The starting design was an antibody Fv modelled against a DUF1127 domain-containing protein from Alphaproteobacteria. Its heavy chain lay across a largely hydrophobic surface, while its light chain met a short, highly charged helical stretch. All structures and binding effects described here were inferred by computation, and none was observed in an experiment.

Target sequence: MTAITQNRTATDAGLRTRLTTAIQRMQDSRARRAIYRQTVRELNALTTRDLDDLGINRSMITALAHEAAWGPAR

Starting design: VH: QVQLVQSGAEVKKPGSSVKVSCKASGYTSNHYNMNWVRQAPGQGLEYLGIINVALDDINYNEKFKGRVTITADKSTSTAYMELSSLRSEDTAVYYCARLDILPGPDGKRLLVWGQGTMVTVSS VL: DVVMTQSPLSLPVTLGQPASISCRSSQSLLKSEGNNMLYWFQQRPGQSPRRLIYQASNRDSGVPDRFSGSGSGTDFTLKISRVEAEDVGVYYCMQKIQFPPTFGQGTKLEIK

Folding the sequences together gives this model.
């Protein structure tokens, strides 16, 4: 019983660890995507005057939002 | 309560190089422009260049192109400006100035200046 | 490069009196959407510059309302309605219509 129980217990622990890790990765991905979408909304709401003052243009918005969500890795 | 702390004063010989650092203390973010400006003694302000730190997008004043190098280290929240082939007319106080692109926690885009770094070029 | 010309270069004023600084650019700073890419900075003695006004007329955060900017195109004015002792320093205009940004020569404001 001990060897079989240990093998099944170790397999169950490995499965629970893999499931917990997968759930955490999905939650992290959702959080990063939320940051991206919020940053896009915020930068898109800027006027041309605001963008000129900041020295950025609308073509840079997606790159800036991506950096906010996943930076420095892209 | 962001502060920019620049490296100390330097005395250099003509033909050498100087590298000025500018470190943010307090709140840190990669979403800003770092501007570099200098002021010769008793003179006005002159623009050297700018880096968008998040995108590593750099623009130099053509007057200094080839002699100025601007970089940033995101992991240490430090920006650098290096000026090579120094001449006596490069004697000046060098400033870094940070302009936020994304607002901070208080919703504001701050423009913050470093204290300045005196660089003296003399033989 | 865009040349920025300030006048006067020296401005002695009596405490409590108004002050006015002129800035002229060698080309229009007006963008097609009506914003002027003109900025005002203050440098107190021994200190780093501080932005006062952005895009000709907008006060930066924490700037007292006695400071105002006006003008369009090539002619701009910074006004201080009542000069205080803390206003001593050098004032610079700067353009951002064309890279690199360029500054005026500065106007030294002193209390007489």
């Amino acid at each position: 019983m001990t060897a079989i129980t240990q093998n099944r217990t170790a397999t169950d622990a490995g499965l629970r660890t893999r499931l917990t890790t997968a759930i955490q990765r999905m939650q992290d991905s959702r959080a990063r995507r939320a940051i991206y979408r919020q940053t896009v909304r915020e930068l898109n709401a800027l006027t041309t005057r605001d963008l000129d003052d900041l020295g950025i243009n609308r073509s840079m918005i997606t790159a800036l939002a991506h950096e906010a969500a996943w930076g420095p890795a892209r | 309560q962001v502060q920019l702390v620049q490296s100390g004063a330097e005395v250099k010989k003509p033909g050498s190089s100087v590298k000025v650092s500018c470190k943010a203390s307090g709140y840190t973010s990669n979403h800003y422009n770092m501007n570099w400006v200098r002021q010769a003694p008793g003179q006005g302000l002159e623009y050297l260049g700018i880096i968008n730190v998040a995108l590593d997008d750099i623009n130099y004043n053509e007057k200094f192109k080839g002699r100025v190098t601007i970089t940033a280290d995101k992991s240490t929240s430090t920006a650098y400006m290096e000026l090579s082939s120094l001449r006596s007319e490069d004697t000046a106080v060098y400033y870094c100035a940070r302009l936020d692109i994304l607002p901070g926690p208080d919703g504001k885009r701050l423009l913050v200046w470093g204290q300045g770094t005196m660089v003296t070029v003399s033989s | 490069d865009v040349v920025m010309t300030q006048s006067p270069l020296s401005l002695p004023v009596t405490l409590g009196q108004p002050a006015s600084i002129s800035c002229r650019s060698s080309q229009s700073l007006l963008k097609s959407e009506g914003n002027n890419m003109l900025y005002w900075f203050q440098q107190r003695p021994g200190q780093s510059p501080r932005r006062l006004i952005y895009q000709a007329s907008n006060r930066d955060s924490g700037v007292p309302d006695r400071f105002s900017g006006s003008g369009s195109g090539t002619d701009f004015t910074l006004k201080i309605s009542r000069v205080e002792a803390e206003d001593v320093g050098v004032y610079y205009c700067m353009q951002k219509i064309q890279f690199p940004p360029t500054f005026g020569q500065g106007t030294k404001l002193e209390i007489k």

Binder residues carry the prefix H: for the heavy chain or L: for the light chain, and target residues have no prefix. Numbering runs sequentially along each chain and follows no antibody scheme.

In CDR-H1, H:His31 rested against Leu64 and Ala68. In CDR-H2, H:Leu55 covered Met60, Ala63 and Leu64, and H:Ala54 lay against Glu67, which formed a salt bridge with the framework residue H:Lys74. CDR-H3 placed H:Leu102 on Leu43 and both H:Leu99 and H:Arg109 on Leu54, whose backbone was hydrogen-bonded to H:Asn33.

On the light-chain side, Asp52 received a salt bridge from L:Lys31, a hydrogen bond from L:Asn35 and packing from L:Met37. Its neighbour Asp53 was hydrogen-bonded to L:Tyr39 through its side chain and to L:Lys96 through its backbone. L:Glu33 touched Thr48, and L:Asn35 and L:Gln55 met Arg49. Each mutant was built on and compared with the best design so far, called the reference.

H:R109I was predicted to be a large loss for binding. The arginine had lain against Leu54, and the mutant could not be placed reliably on the target. Isoleucine is hydrophobic, but it is short and branches close to the backbone, so it may have lacked the reach of arginine. The edit also removed a positive charge near an acidic part of the target.

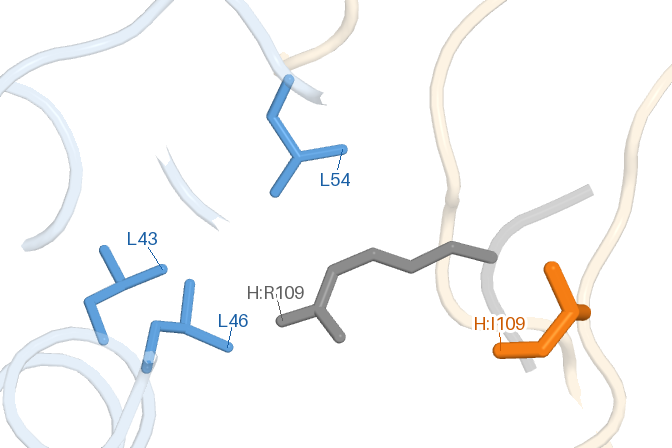
H:R109I laid onto the reference pose, with the old side chain in gray, the new one in orange, and target Leu43, Leu46 and Leu54 in blue. Dashes in these pictures mark polar contacts in a single prediction; the text follows the consensus of the predictions, so the two can differ.

When L:K31R was introduced, the computed verdict for binding was essentially no change. Arginine kept both the packing and the salt bridge that lysine had made with Asp52, and elsewhere H:Arg109 came into contact with Asp53. Either positive side chain apparently served this aspartate, and the reference kept its lysine.

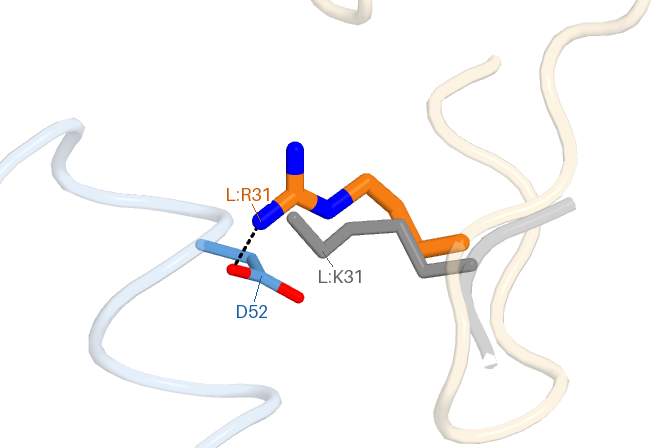
L:K31R beside target Asp52.

Relative to the reference, H:A54E probably bound worse, according to the prediction. The small alanine had sat against Glu67, so a glutamate here would bring two negative charges together and need more room. Repulsion or crowding was a reasonable inference, although no dependable pose was available to confirm either.

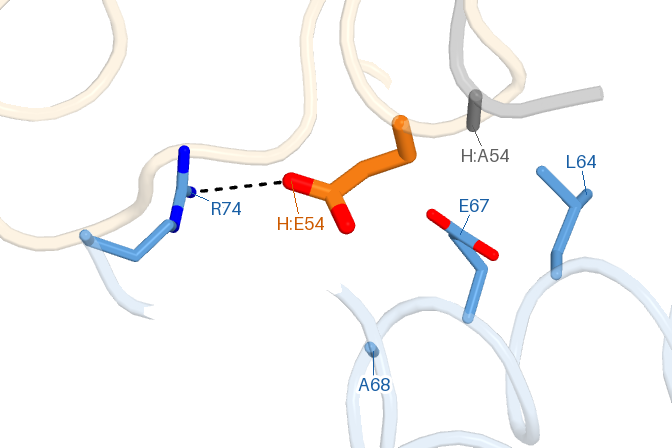
H:A54E with target Leu64, Glu67, Ala68 and Arg74.

In the mutant combining L:M37N and L:K96N, the binder's predicted hold on the target was much weaker. Methionine had packed against Asp52, and lysine had reached the backbone of Asp53. Where the asparagines would sit was unresolved, but both are shorter than the residues they replaced and may have fallen short of the acidic pair. The loss could not be assigned to either edit alone.

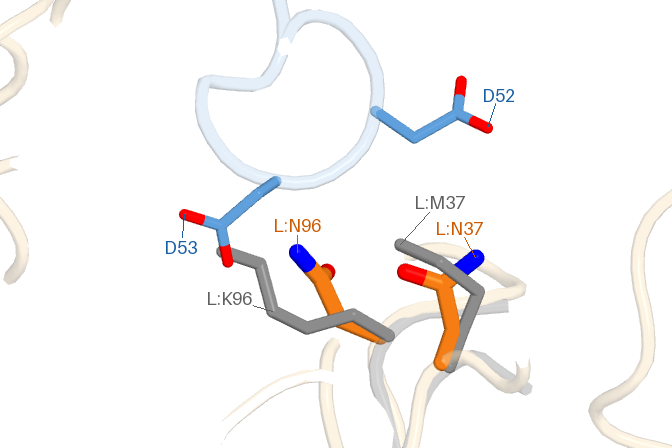
L:M37N and L:K96N laid onto the reference pose, with target Asp52 and Asp53.

With H:H31V and L:N35E together, the modelled bond with the target was about as strong as in the reference. Valine kept the histidine's contacts with Leu64 and Ala68 and also touched Glu67, whose backbone gained a hydrogen bond from H:Asn30. Glutamate stayed against Arg49 but gave up the asparagine's hydrogen bond to Asp52. The edits may have offset each other, or each may have mattered little. Neither was carried forward.

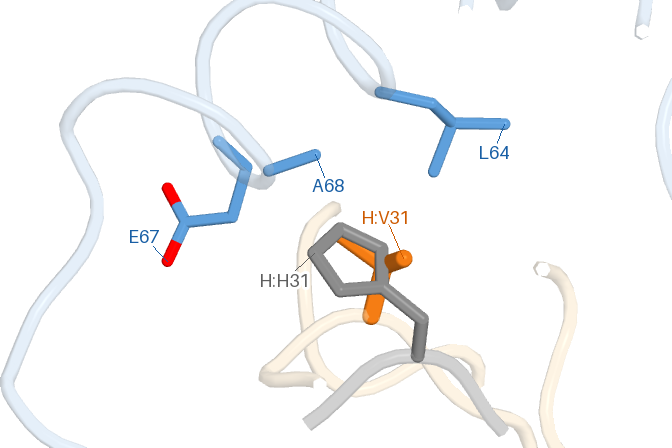
H:H31V with target Leu64, Glu67 and Ala68.

The next edit was H:I101D, and the result was predicted to be a looser binder than the reference. This CDR-H3 isoleucine had only grazed Leu54, Ile56 and Leu64, and the mutant gave no trustworthy pose. All of those neighbours are hydrophobic, so the likely cost was that of drawing a charged group out of water without offering it a partner.

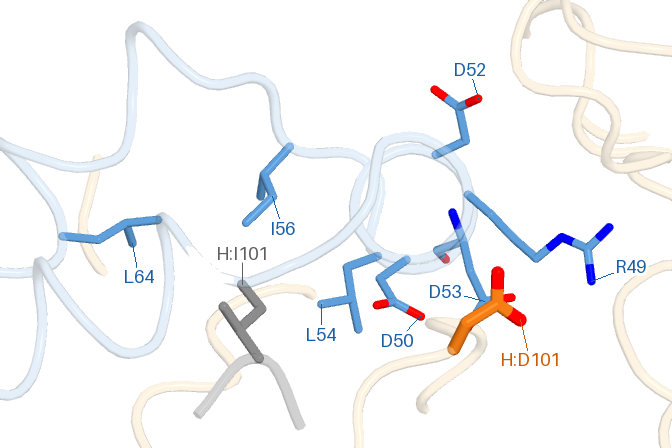
H:I101D laid onto the reference pose, with target residues including Asp52, Asp53, Leu54, Ile56 and Leu64.

H:P103A was a computed gain for binding. Proline had made no lasting contact with the target, whereas alanine formed a hydrogen bond to Glu42 through its own backbone. Proline lacks an amide hydrogen and restricts loop shape, so replacing it plausibly supplied a donor and let CDR-H3 adjust. H:Arg109 also gained a salt bridge with Glu42, although L:Glu33 came close to the like charge of Asp52. This mutant became the reference.

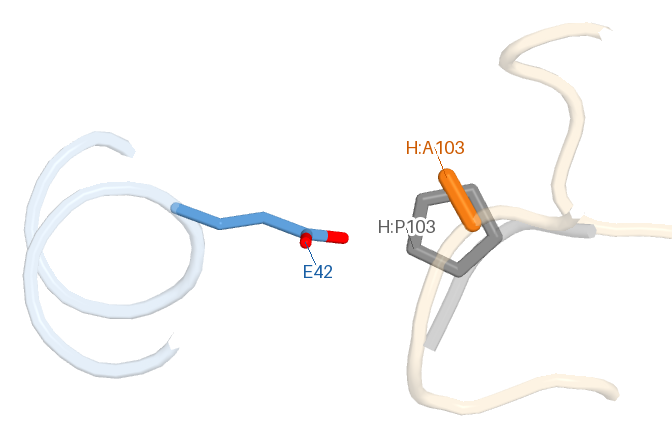
H:P103A beside target Glu42.

When L:Y39F was introduced, the predicted verdict for binding was impairment. The tyrosine had hydrogen-bonded to Asp53, but phenylalanine hardly reached that residue. Since the two side chains differ only by a hydroxyl group, the comparison pointed to that hydrogen bond as the useful feature of the position.

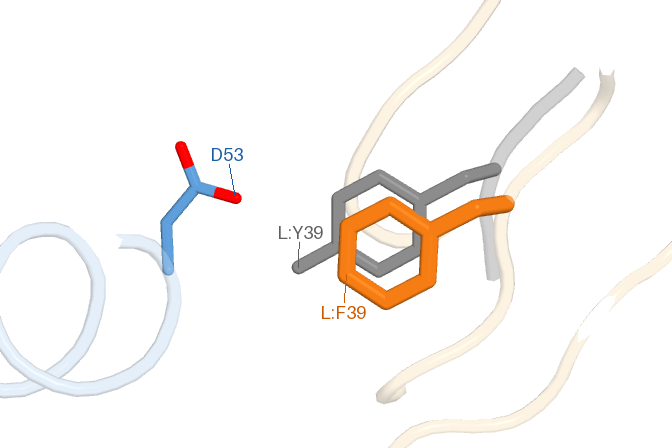
L:Y39F beside target Asp53.

Relative to the reference, the mutant carrying H:H31L and L:N35Y was expected to bind better. Leucine kept the packing against Leu64 and Ala68, a good nonpolar match, while giving up the histidine's contact with Glu67 and its hydrogen bond to the Ala68 backbone. Tyrosine preserved the asparagine's contact with Arg49 and hydrogen bond to Asp52. It also packed against Asp52 and reached the backbones of Thr48 and Arg49 with new hydrogen bonds.

Elsewhere, H:Asn30 bonded to the Glu67 backbone and L:Gln55 to the Arg49 side chain, while the CDR-H3 links to Glu42 and the contact of H:Arg109 with Leu46 disappeared. The tyrosine's longer reach offered an attractive explanation, but neither edit was tested alone. Both passed into the new reference.

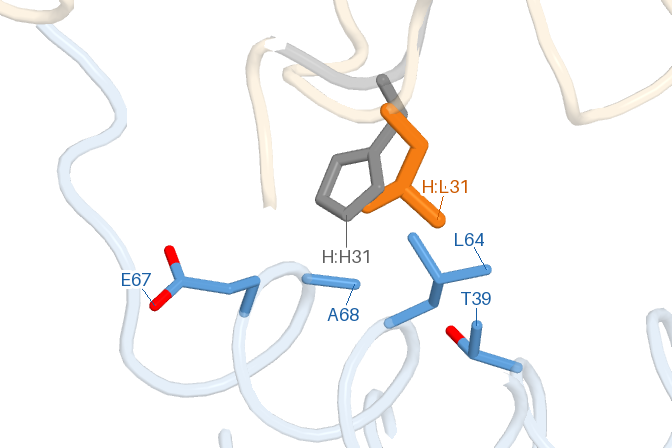
H:H31L with target Thr39, Leu64, Glu67 and Ala68.

In the H:L31Y mutant, the binder's modelled hold on the target was far weaker. Tyrosine still met Leu64 and Ala68 and extended to Thr39 and Leu43. However, the adjacent H:Asn30 lost its hydrogen bonds to the backbones of Glu67 and Pro72, which suggested that the bulky ring had displaced CDR-H1. Neither the wider packing nor the separation of L:Glu33 from Asp52 made up the difference.

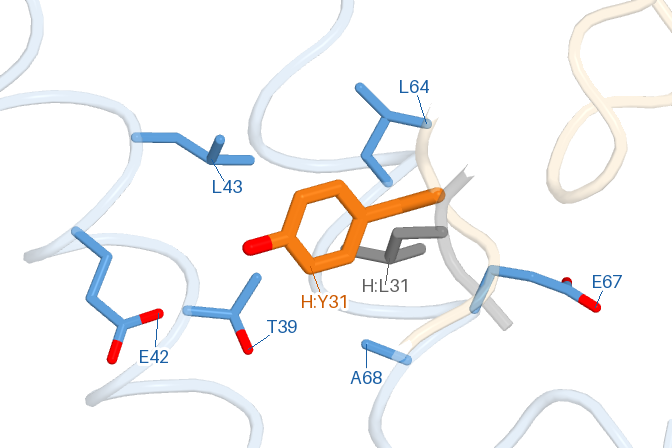
H:L31Y with target residues including Thr39, Leu43, Leu64 and Ala68.

With H:L31I and H:I101A together, the computed bond with the target was weaker than in the reference. H:Ile31 touched Leu64 and Ala68 just as leucine had. H:Ile101 had packed against Ile56, whereas alanine only brushed it and the surrounding leucines. Poorer filling of this hydrophobic patch was a plausible cause, though the altered branching at H:31 could also have contributed. A new salt bridge from L:Lys96 to Asp53 did not compensate.

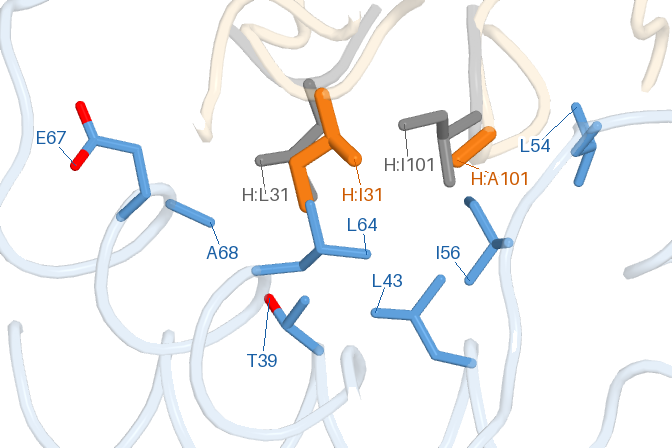
H:L31I and H:I101A with target residues including Leu43, Leu54, Ile56, Leu64 and Ala68.

H:N30Y and H:D100G were evaluated as a pair, and the result was predicted to be a much looser binder than the reference. The asparagine had bonded to the backbones of Glu67 and Pro72, while the aspartate had made only marginal contact with Leu54. The mutant's placement was too uncertain to interpret. Tyrosine may have been unable to reproduce the compact amide's bonds, glycine may have made CDR-H3 too flexible, or both.

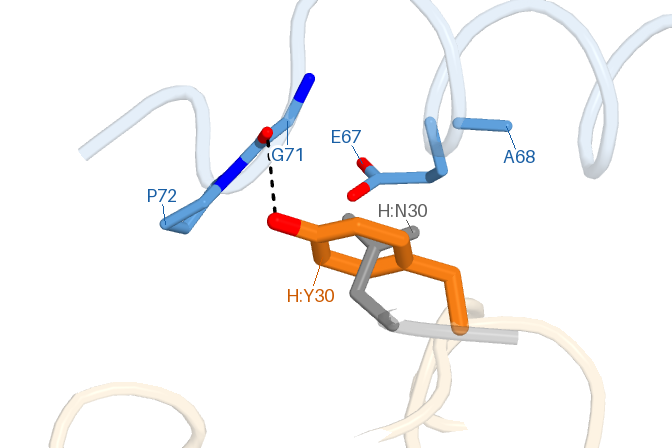
H:N30Y with target Glu67, Ala68, Gly71 and Pro72.

The combination of H:L55W and H:I101F was a predicted loss for binding. Tryptophan covered Met60, Ala63 and Leu64 as leucine had, and phenylalanine added Leu54 and Leu64 to the isoleucine's contact with Ile56. Yet H:Asn30 lost its hydrogen bond to the Pro72 backbone, and L:Tyr35 its bond to the Arg49 backbone. One or both of the larger side chains may have pushed the partners out of register.

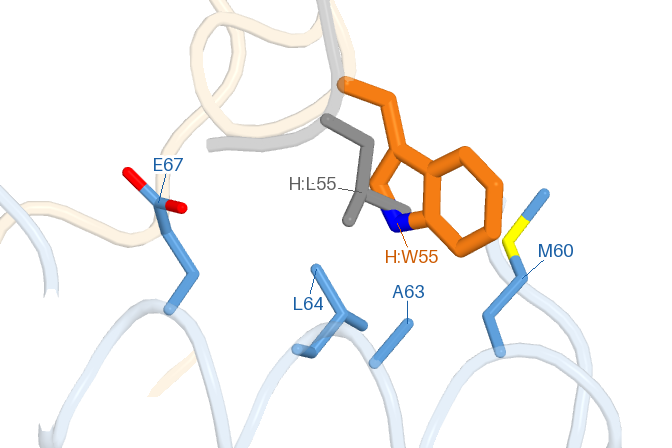
H:L55W with target Met60, Ala63, Leu64 and Glu67.

When L:K31G was introduced, the computed verdict for binding was severe impairment. Glycine has no side chain with which to replace the lysine's salt bridge to Asp52, and no convincing pose emerged. Together with the tolerance of arginine seen earlier, this suggested that the position needed a long, positive side chain, although extra flexibility in CDR-L1 may also have played a part.

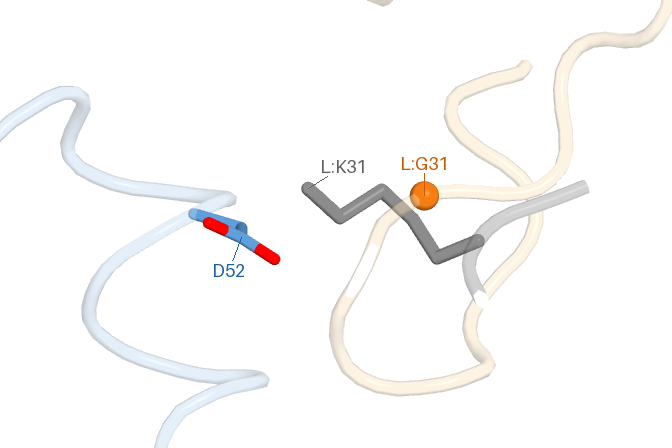
L:K31G laid onto the reference pose, with target Asp52.

Relative to the reference, H:L99R was expected to bind better. Leucine had simply packed against Leu54. Arginine kept that contact and added a salt bridge to Asp53, its hydrocarbon stem and charged tip apparently suiting a place where a leucine adjoins an aspartate. H:Ala103 and H:Arg109 regained their links to Glu42, and H:Arg109 again touched Leu46, while L:Glu33 left Thr48. The edit was carried forward into the reference.

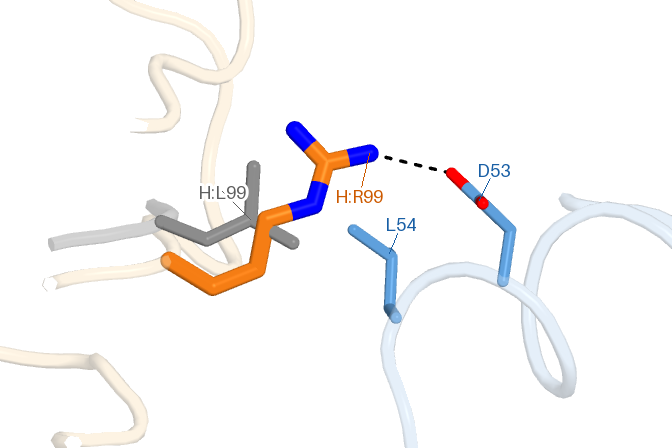
H:L99R with target Asp53 and Leu54.

In the H:D100E mutant, the binder's predicted hold on the target was about unchanged. Aspartate and glutamate both merely skimmed Leu54, so lengthening the side chain apparently offered nothing new. Aspartate stayed.

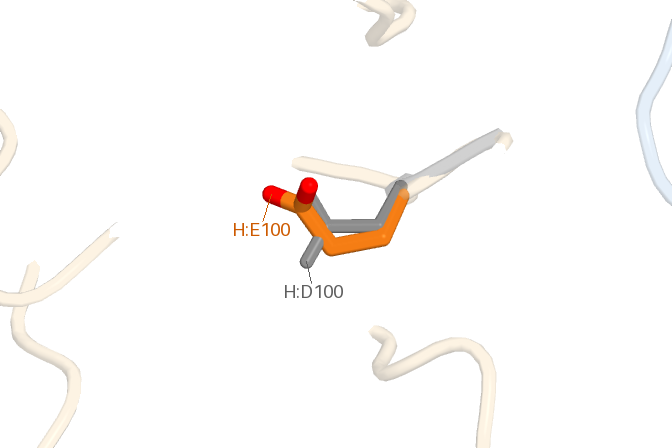
H:D100E, with no target residue near enough to be drawn.

In the H:N52L mutant, the modelled bond with the target was about as strong as in the reference. This CDR-H2 asparagine had lain at the fringe of Ile56, Met60 and Leu64, and leucine packed against the latter two. The contacts did not explain why this brought no benefit, and the edit was not kept.

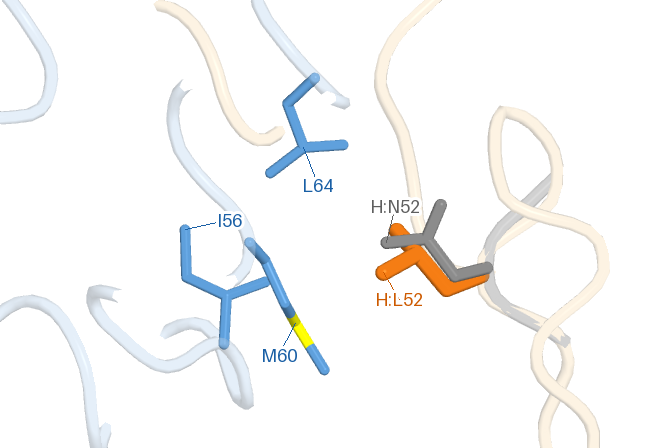
H:N52L with target Ile56, Met60 and Leu64.

The next edit was H:Y27E, and the result was predicted to be about as tight a binder as the reference. The hydrogen bond from the backbone of H:Tyr27, in CDR-H1, to Arg74 disappeared and glutamate found no stable partner, while H:Ile101 gained contact with Leu64. That peripheral bond seemed dispensable, but the reference kept its tyrosine.

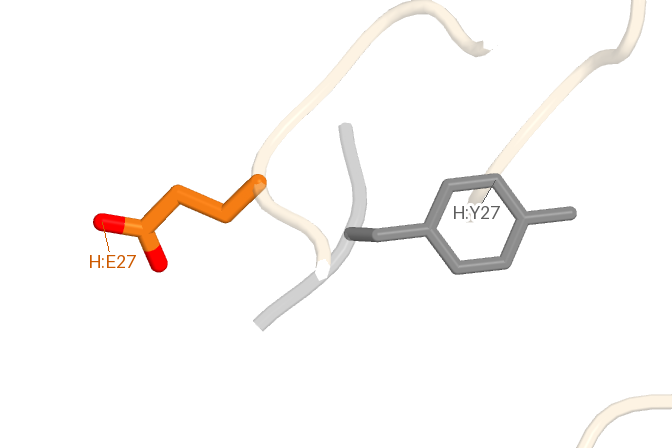
H:Y27E, with no target residue near enough to be drawn.

The best design overall carried H:H31L, H:L99R, H:P103A and L:N35Y. It was predicted to bind far better than the starting design, with moderate confidence in the modelled interface.

Final design: VH: QVQLVQSGAEVKKPGSSVKVSCKASGYTSNLYNMNWVRQAPGQGLEYLGIINVALDDINYNEKFKGRVTITADKSTSTAYMELSSLRSEDTAVYYCARRDILAGPDGKRLLVWGQGTMVTVSS VL: DVVMTQSPLSLPVTLGQPASISCRSSQSLLKSEGYNMLYWFQQRPGQSPRRLIYQASNRDSGVPDRFSGSGSGTDFTLKISRVEAEDVGVYYCMQKIQFPPTFGQGTKLEIK

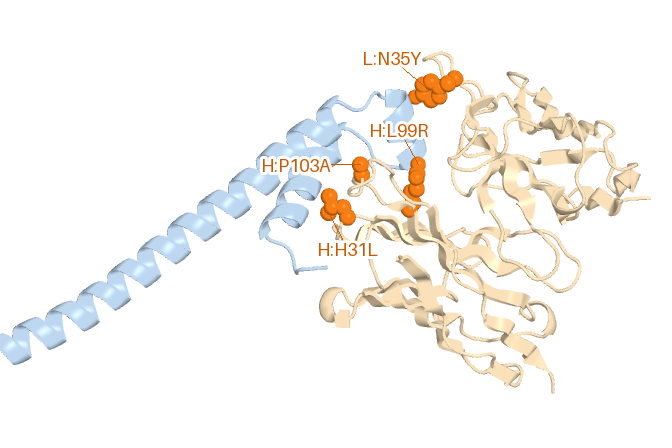
The whole final complex, with the target in pale blue, the binder in pale orange and the side chains that differ from the start as orange spheres.

The predictions favored a binder that surrounded Asp52 and Asp53 with positive charges and hydrogen-bond donors: lysine or arginine at L:31, arginine at H:99 and tyrosine at L:39, with L:Met37 and L:Lys96 retained. Tyrosine at L:35 was favored jointly with leucine at H:31. Near Glu42, they preferred alanine to proline at H:103 and a long, positive arginine at H:109. On the hydrophobic surface from Ile56 to Ala68, they favored medium-sized aliphatic side chains at H:31, H:55 and H:101, with H:Asn30 free to reach the target backbone. The changes to avoid were acidic residues at H:54 or H:101, bulky rings on that hydrophobic surface, and removal of the charges and donors that met the aspartate pair.